Designing an antibody against a Sphingobacteriaceae HTH cro/C1-type domain-containing protein

The target sequence, possibly a single domain of the protein: MAVHQGDIIERVIRRQGHSLTDLAKLTGVNRRSIYNWFLQPKLKPENIIKIGQAIHHDFSVEFPAQFVPEDFIVPEKPAMVKEETFDAWKEKYIDLLERYNLLLRIANGEVQVPAMHLKSENSASDLIAGS

The starting antibody Fv: VH: EVQLQESGPSLVKPSQTLSLTCSVTGDSITDYPWNWIRKFPGNKLEYMGYISFTGLTEYNPSLKSRISITRDTSKNQYYLQLNSVTTEDTATYYCARNDEDSYMQYWGQGTTLTVSS VL: DVLMTQTPLSLPVSLGDQASISCRSSQSLLHSDGNNNLEWYLQKPGQSPKLLIYKATNRLSGVPDRFSGSGSGTDFTLKISRVEAEDLGVYYCFQRRHSPFTFGAGTKLELK

The predicted pose of the binder on its target:
Amino acid sequence: MAVHQGDIIERVIRRQGHSLTDLAKLTGVNRRSIYNWFLQPKLKPENIIKIGQAIHHDFSVEFPAQFVPEDFIVPEKPAMVKEETFDAWKEKYIDLLERYNLLLRIANGEVQVPAMHLKSENSASDLIAGS
Amino acid sequence: EVQLQESGPSLVKPSQTLSLTCSVTGDSITDYPWNWIRKFPGNKLEYMGYISFTGLTEYNPSLKSRISITRDTSKNQYYLQLNSVTTEDTATYYCARNDEDSYMQYWGQGTTLTVSS
Amino acid sequence: DVLMTQTPLSLPVSLGDQASISCRSSQSLLHSDGNNNLEWYLQKPGQSPKLLIYKATNRLSGVPDRFSGSGSGTDFTLKISRVEAEDLGVYYCFQRRHSPFTFGAGTKLELK
Repeated sequence: MAVHQGDIIERVIRRQGHSLTDLAKLTGVNRRSIYNWFLQPKLKPENIIKIGQAIHHDFSVEFPAQFVPEDFIVPEKPAMVKEETFDAWKEKYIDLLERYNLLLRIANGEVQVPAMHLKSENSASDLIAGS
Repeated sequence: EVQLQESGPSLVKPSQTLSLTCSVTGDSITDYPWNWIRKFPGNKLEYMGYISFTGLTEYNPSLKSRISITRDTSKNQYYLQLNSVTTEDTATYYCARNDEDSYMQYWGQGTTLTVSS
Repeated sequence: DVLMTQTPLSLPVSLGDQASISCRSSQSLLHSDGNNNLEWYLQKPGQSPKLLIYKATNRLSGVPDRFSGSGSGTDFTLKISRVEAEDLGVYYCFQRRHSPFTFGAGTKLELK
């Protein structure tokens, strides 16, 4: 099955009316990078996760063999509570370090990505108005 | 500044195919989404669909079996084709380009098409 | 399809009046990212629609500050603080949150 991931992702973004300027800001890339993503038949899984988190869309619907819904849950925002601020920042810092170390280990081939499940079809059937 | 201009017939008979052209100047159609919108008698607006810079098309499901949006990048034009028209397709047709923030900022003047026998 | 209900359908005013136009959607237009994908367009007689407001509250560059948009979720309002002759025409709300994208039926702003 030849699945063009960039087309599917663009279709979802257009159907939901998202700003590409906002998406670029939220994902930390420029608009040209987003255009290039739309042209690619296969994207890096971490980029699909970034896009889905930025637009609050569960791409396991479109790509069930690669993702589960939990991949697209936006990380919990830190609570800006004045009390126990040091402990909150310490936990946030440790969490960021652990995520960074996990990413480094994945990039080095030391840890496998969580299991993925193949699912058959596109579930998006509605026409997307251009954005 | 980008400018859009619709062109095509003003009268079409029922069951025929409507073909409209949007001619674009001041920008390339190889960027942004390019839309078709129509306004019925009585001022109701309907969003019909788009073609994006990647060539991706999406259509209003109410029109999906009859509509086709295409482009010719060498002429800097994009097109609307609507098959099997009826008197309910009588409308003023607009082409429009999205801005970078995904809203329709640039519109053509509109072209009025009547479907009548 | 998301139904966009505008009230009133006709709004007679005198120049200098404040005008207020309501738009209600049958489904929430709020994304979980905090944006409302609701737009306001004005179509003057003999012209094409022109965008005034995007994301419910943002004025397009060049739109006078007498226009303001407000609301969230399903209830939205366009206000014109002092109506001028060039503001007359038909106002449409438009949602791009849910496919297919839909317009309201329009509100005609006209002189008494």

The site is mostly helical. It offers a charged patch (Glu10, Arg11, Arg14, Arg15), a loop from Gly17 to Ser19, and an aromatic patch (Tyr35, Phe38) near Arg31. Antibody residues are always marked heavy or light and are numbered sequentially along each chain; unmarked residues are the target's.

Nothing here is measured: every structure and outcome is a prediction. Each variant is made from, and compared with, the best design so far, called the template.

What happens on swapping light serine 32 to aspartate, light arginine 96 to tyrosine and light arginine 97 to tyrosine? In order, they touch His56, rest against Gly17, and graze Arg15 and Gln16.

Result: The variant is expected to hurt and is dropped. It has no reliable pose, so contacts cannot explain why.

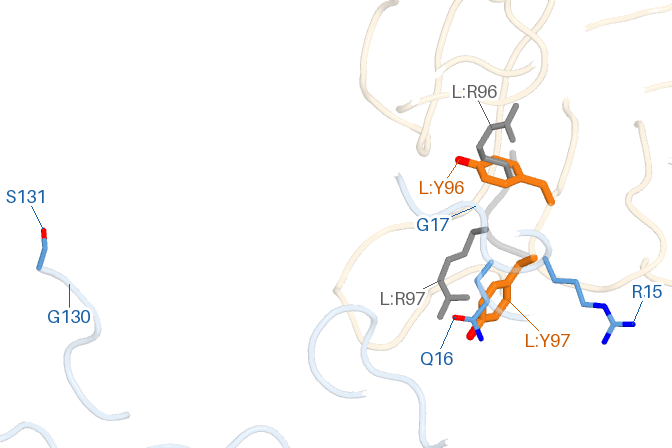
Light arginines 96 and 97 to tyrosine near Arg15, Gln16 and Gly17, with old side chains gray, new ones orange and target residues blue. Only one of the repeated predictions is pictured each time, with dashes for its possible hydrogen bonds; the description keeps to bonds found in a majority of the models.

What about heavy phenylalanine 53 to tyrosine, heavy leucine 56 to glutamine and light arginine 97 to glutamine? The phenylalanine lies against Tyr35 and Phe38, the leucine against Glu10 and Arg11, and the arginine skims Arg15 and Gln16.

Result: These swaps are expected to hurt badly, and the template stays. No dependable pose emerges; making two hydrophobic contacts more polar may be the cost.

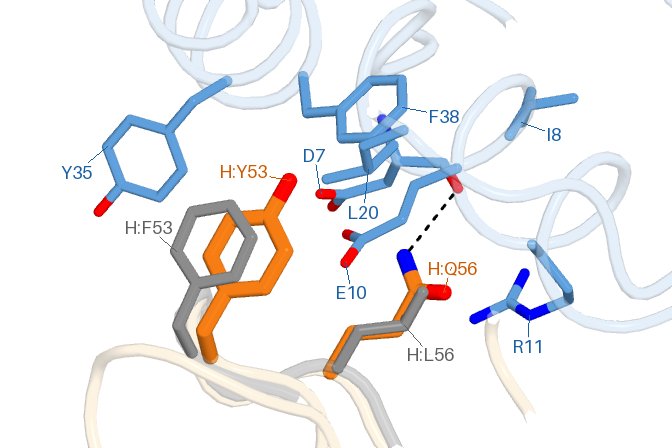
Heavy leucine 56 to glutamine and phenylalanine 53 to tyrosine, with Glu10, Arg11, Tyr35 and Phe38.

How does heavy threonine 57 to tryptophan fare? The threonine hydrogen-bonds to Arg11 through its own backbone.

Result: Little change is expected, so the threonine remains. The pose shifts and the tryptophan reaches Gln112, while the bond to Arg11 survives, presumably because it needs no particular side chain.

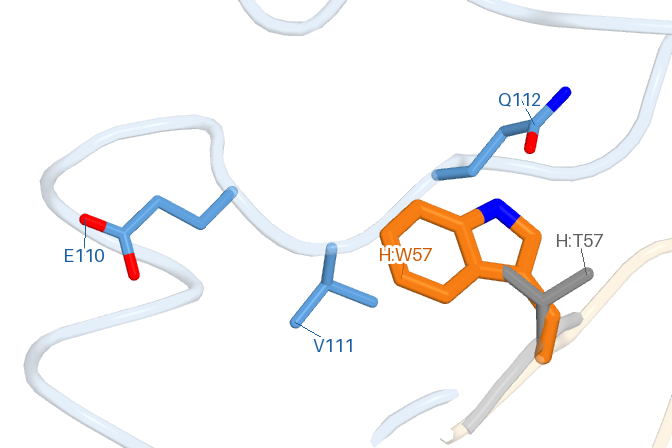
Heavy threonine 57 to tryptophan near Glu110, Val111 and Gln112, with the old binder laid onto the new pose.

What follows from heavy threonine 54 to serine, heavy glutamate 58 to tyrosine and heavy serine 102 to threonine? The threonine hydrogen-bonds to Glu10 and touches Leu39, the glutamate forms salt bridges with Arg11 and Arg15, and the serine bonds to the His18 backbone.

Result: The set is expected to hurt greatly and is discarded. The antibody cannot be placed with confidence. Losing the salt bridges is a plausible cause, though no swap is isolated.

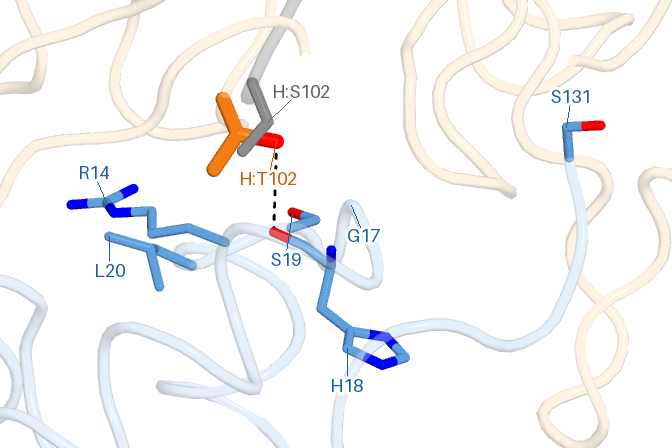
Heavy serine 102 to threonine beside Arg14 and Gly17 through Leu20.

And heavy glutamate 58 to serine with heavy aspartate 101 to glutamate? The first pairs with Arg11 and Arg15, and the second hydrogen-bonds to Ser19.

Result: Expected to hurt severely, the pair is left behind. The pose is uncertain, perhaps because the two target arginines lose their negative partner.

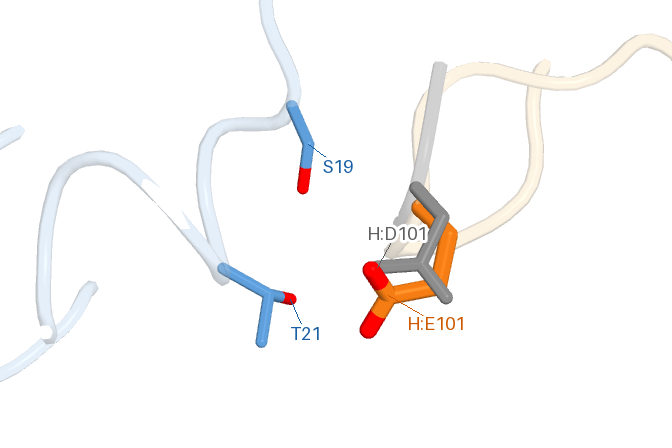
Heavy aspartate 101 to glutamate near Ser19 and Thr21, with the variant laid onto the template's pose.

What does heavy tyrosine 59 to methionine do? The tyrosine has no lasting contact with the target.

Result: The swap is expected to be neutral and is not kept. The methionine makes no steady contact either, although the pose shifts and heavy Tyr32 meets Arg31.

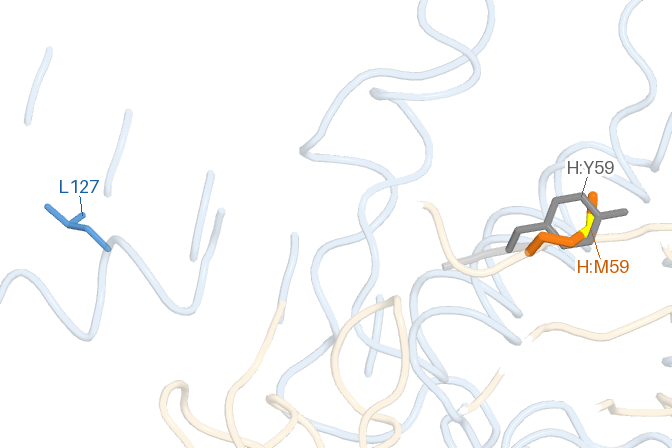
Heavy tyrosine 59 to methionine, shown with Leu127.

What comes of heavy proline 33 to tyrosine with heavy tyrosine 50 to tryptophan? Both old residues rest against Arg14.

Result: The pair is expected to help greatly and becomes the template. Both new rings lie against Arg14, and heavy Tyr33 also touches and hydrogen-bonds to Glu10. In a shifted pose, heavy Asn35, Tyr47 and Asn98 gain hydrogen bonds to Arg14, while contacts with Ser19, Gln16 and His56 are lost. Aromatic rings suit arginine's flat, positive end, so enclosing Arg14 probably explains the gain, though neither swap can be credited alone.

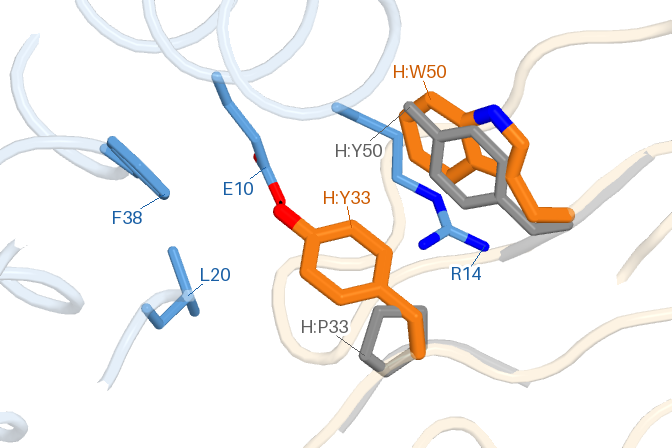
Heavy proline 33 to tyrosine and tyrosine 50 to tryptophan near Glu10 and Arg14, with the old binder laid onto the new pose.

How about heavy serine 102 to isoleucine? The serine now only brushes Arg14, His18, Ser19 and Leu20.

Result: No real difference is expected, and the template holds. The isoleucine settles against His18, Ser19 and Leu20, but heavy Asn35, Tyr47 and Asn98 lose their bonds to Arg14. Gains and losses may cancel.

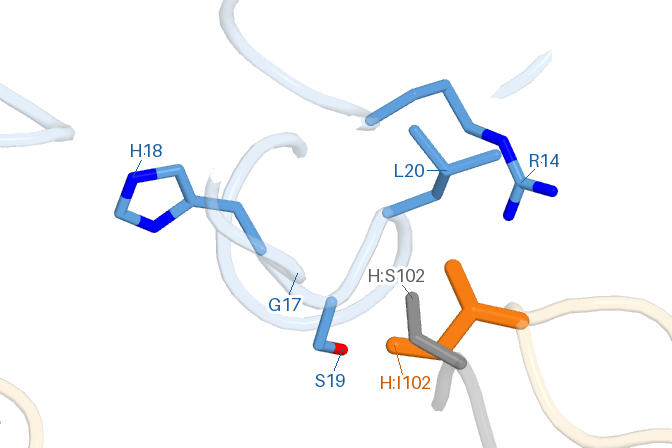
Heavy serine 102 to isoleucine among Arg14, His18, Ser19 and Leu20.

What is the effect of heavy threonine 30 to methionine and heavy aspartate 101 to proline? The threonine has no stable contact, and the aspartate grazes Ser19 and Thr21.

Result: Together they are expected to hurt and are not adopted. The methionine only skims Tyr35, and the proline Ser19. As the pose shifts, heavy Glu100 gains a salt bridge to Arg31, but light Arg96 loses its bond to the Gly17 backbone. The contacts give no clear explanation; proline may restrict the loop unfavorably.

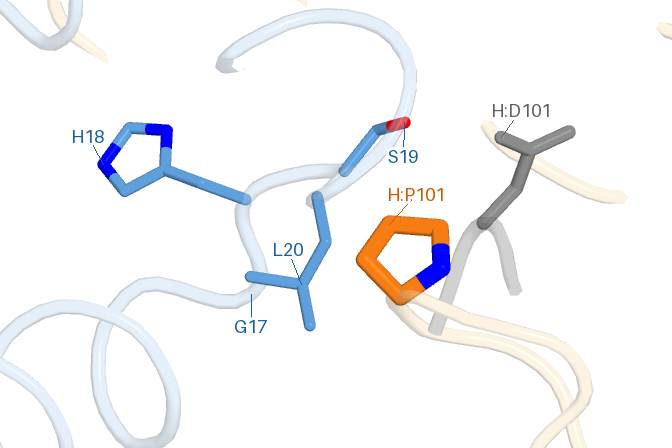
Heavy aspartate 101 to proline beside Gly17 through Leu20, with the old binder laid onto the new pose.

Where does heavy serine 102 to glycine lead? The serine still makes only glancing contact with Arg14 and His18 through Leu20.

Result: This swap is expected to help and joins the template. The glycine has no steady target contact, so contacts do not explain the gain. It may let the loop adopt a more comfortable shape.

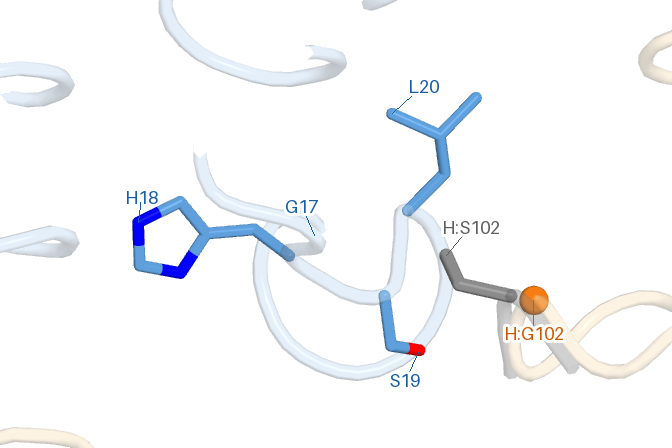
Heavy serine 102 to glycine next to Gly17 through Leu20.

What happens with heavy asparagine 35 to glutamate, heavy phenylalanine 53 to isoleucine and heavy glutamate 58 to tyrosine? The asparagine bonds to Arg14, the phenylalanine touches Leu20, Tyr35 and Phe38, and the glutamate pairs with Arg11 and Arg15.

Result: The variant is expected to hurt sharply and is set aside, with no trustworthy pose. Disturbing the aromatic and charged patches together may be responsible.

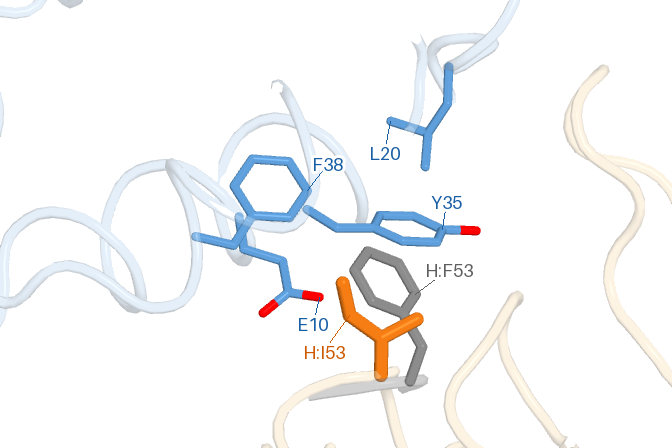
Heavy phenylalanine 53 to isoleucine, with Glu10, Leu20, Tyr35 and Phe38.

What of heavy tryptophan 50 to arginine, heavy glutamate 58 to glutamine and heavy glutamate 100 to alanine? In order, they lie against Arg14, pair with Arg11 and Arg15, and make a backbone hydrogen bond to Thr21.

Result: They are expected to hurt a great deal, so the template stands. No pose is reliable. Each swap makes the antibody more positive, which probably suits this arginine-rich site poorly.

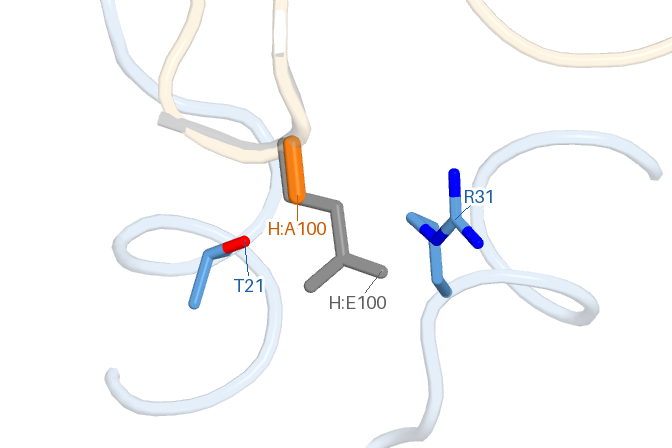
Heavy glutamate 100 to alanine near Thr21 and Arg31, with the variant laid onto the template's pose.

How do heavy serine 52 to threonine, heavy aspartate 101 to glutamate and light asparagine 37 to valine fare? The serine bonds to Glu10, the aspartate sits near the like-charged Asp22, and the asparagine bonds to the Gly17 backbone.

Result: The variant is expected to perform about the same and is not carried forward. The threonine keeps the Glu10 bond, the glutamate remains near Asp22, and the valine merely grazes Gly17. Elsewhere, new bonds to Arg31, Leu20 and Thr21 may offset losses such as the bond from heavy Tyr33 to Glu10.

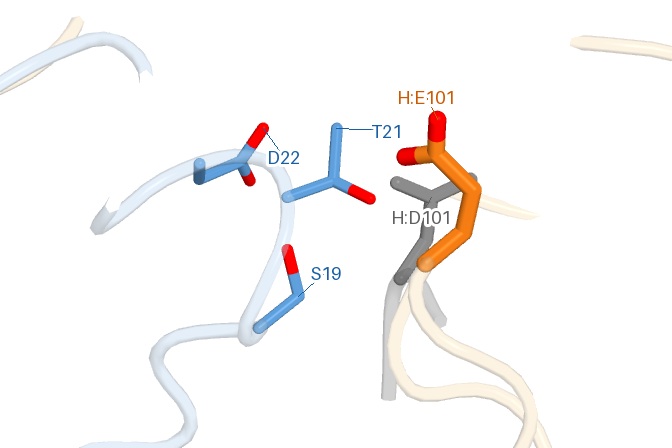
Heavy aspartate 101 to glutamate beside Ser19, Thr21 and Asp22.

What about heavy threonine 54 to serine, heavy asparagine 98 to serine and heavy glutamate 100 to methionine? The threonine bonds to Glu10 and touches Leu39, the asparagine bonds to Arg14, and the glutamate's backbone bonds to Thr21.

Result: Expected to help, this variant becomes the template. Both serines preserve the hydrogen bonds. The methionine nestles against Leu20, Arg31 and Tyr35 and bonds backbone to backbone with Leu20. A flexible nonpolar chain plausibly suits that surface, but the gain belongs to the swaps as a set.

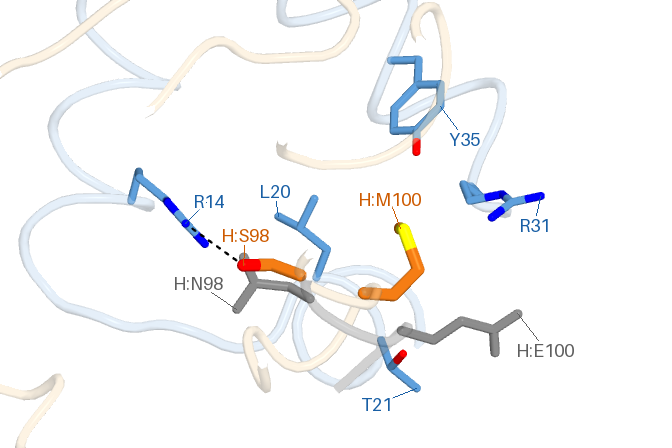
Heavy glutamate 100 to methionine and asparagine 98 to serine, with Arg14, Leu20, Arg31 and Tyr35.

What do heavy tyrosine 33 to asparagine and heavy threonine 57 to valine do? The tyrosine touches Arg14 and bonds to Glu10, and the threonine's backbone bonds to Arg11.

Result: The expected effect is negligible, and the template stays. The asparagine still touches Arg14 and the valine keeps the backbone bond, though heavy Asn35 and Tyr47 lose their bonds to Arg14. A ring at heavy position 33 therefore seems dispensable here.

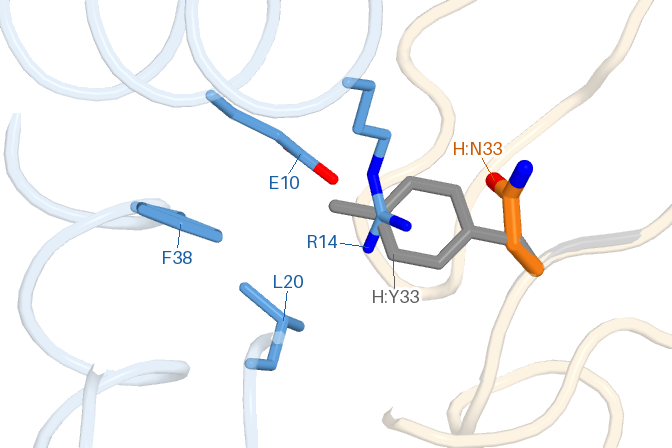
Heavy tyrosine 33 to asparagine near Glu10, Arg14, Leu20 and Phe38.

The best design, predicted to be far better than the start, carries heavy Tyr33, Trp50, Ser54, Ser98, Met100 and Gly102: VH: EVQLQESGPSLVKPSQTLSLTCSVTGDSITDYYWNWIRKFPGNKLEYMGWISFSGLTEYNPSLKSRISITRDTSKNQYYLQLNSVTTEDTATYYCARSDMDGYMQYWGQGTTLTVSS VL: DVLMTQTPLSLPVSLGDQASISCRSSQSLLHSDGNNNLEWYLQKPGQSPKLLIYKATNRLSGVPDRFSGSGSGTDFTLKISRVEAEDLGVYYCFQRRHSPFTFGAGTKLELK

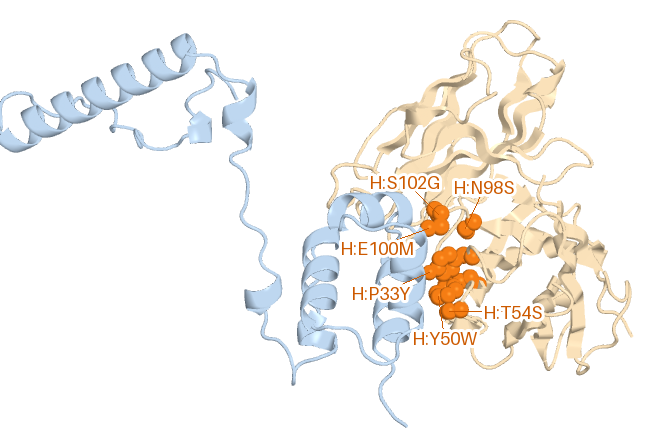
The whole final complex, with the target pale blue, the antibody pale orange and side chains that differ from the start as orange spheres.

What does this target want from a binder? The predictions favor enclosing Arg14, here with the rings of heavy Trp50 and the apparently replaceable heavy Tyr33, plus hydrogen-bonding side chains at heavy 35, 47 and 98. They favor small hydroxyl side chains at heavy 52 and 54 for Glu10, and a glutamate at heavy 58 for Arg11 and Arg15. Nonpolar heavy Phe53 and Met100 cover the surface around Tyr35, while glycine does best at heavy 102. The unchanged light chain holds the backbone of Gln16 and Gly17 through light His31, Asn37 and Arg96.

The predictions argue against replacing heavy Glu58 or Phe53, or making the heavy loops more positive, although these warnings all come from combined swaps. Added bulk at heavy 57 or 102 brings new contacts but no expected benefit.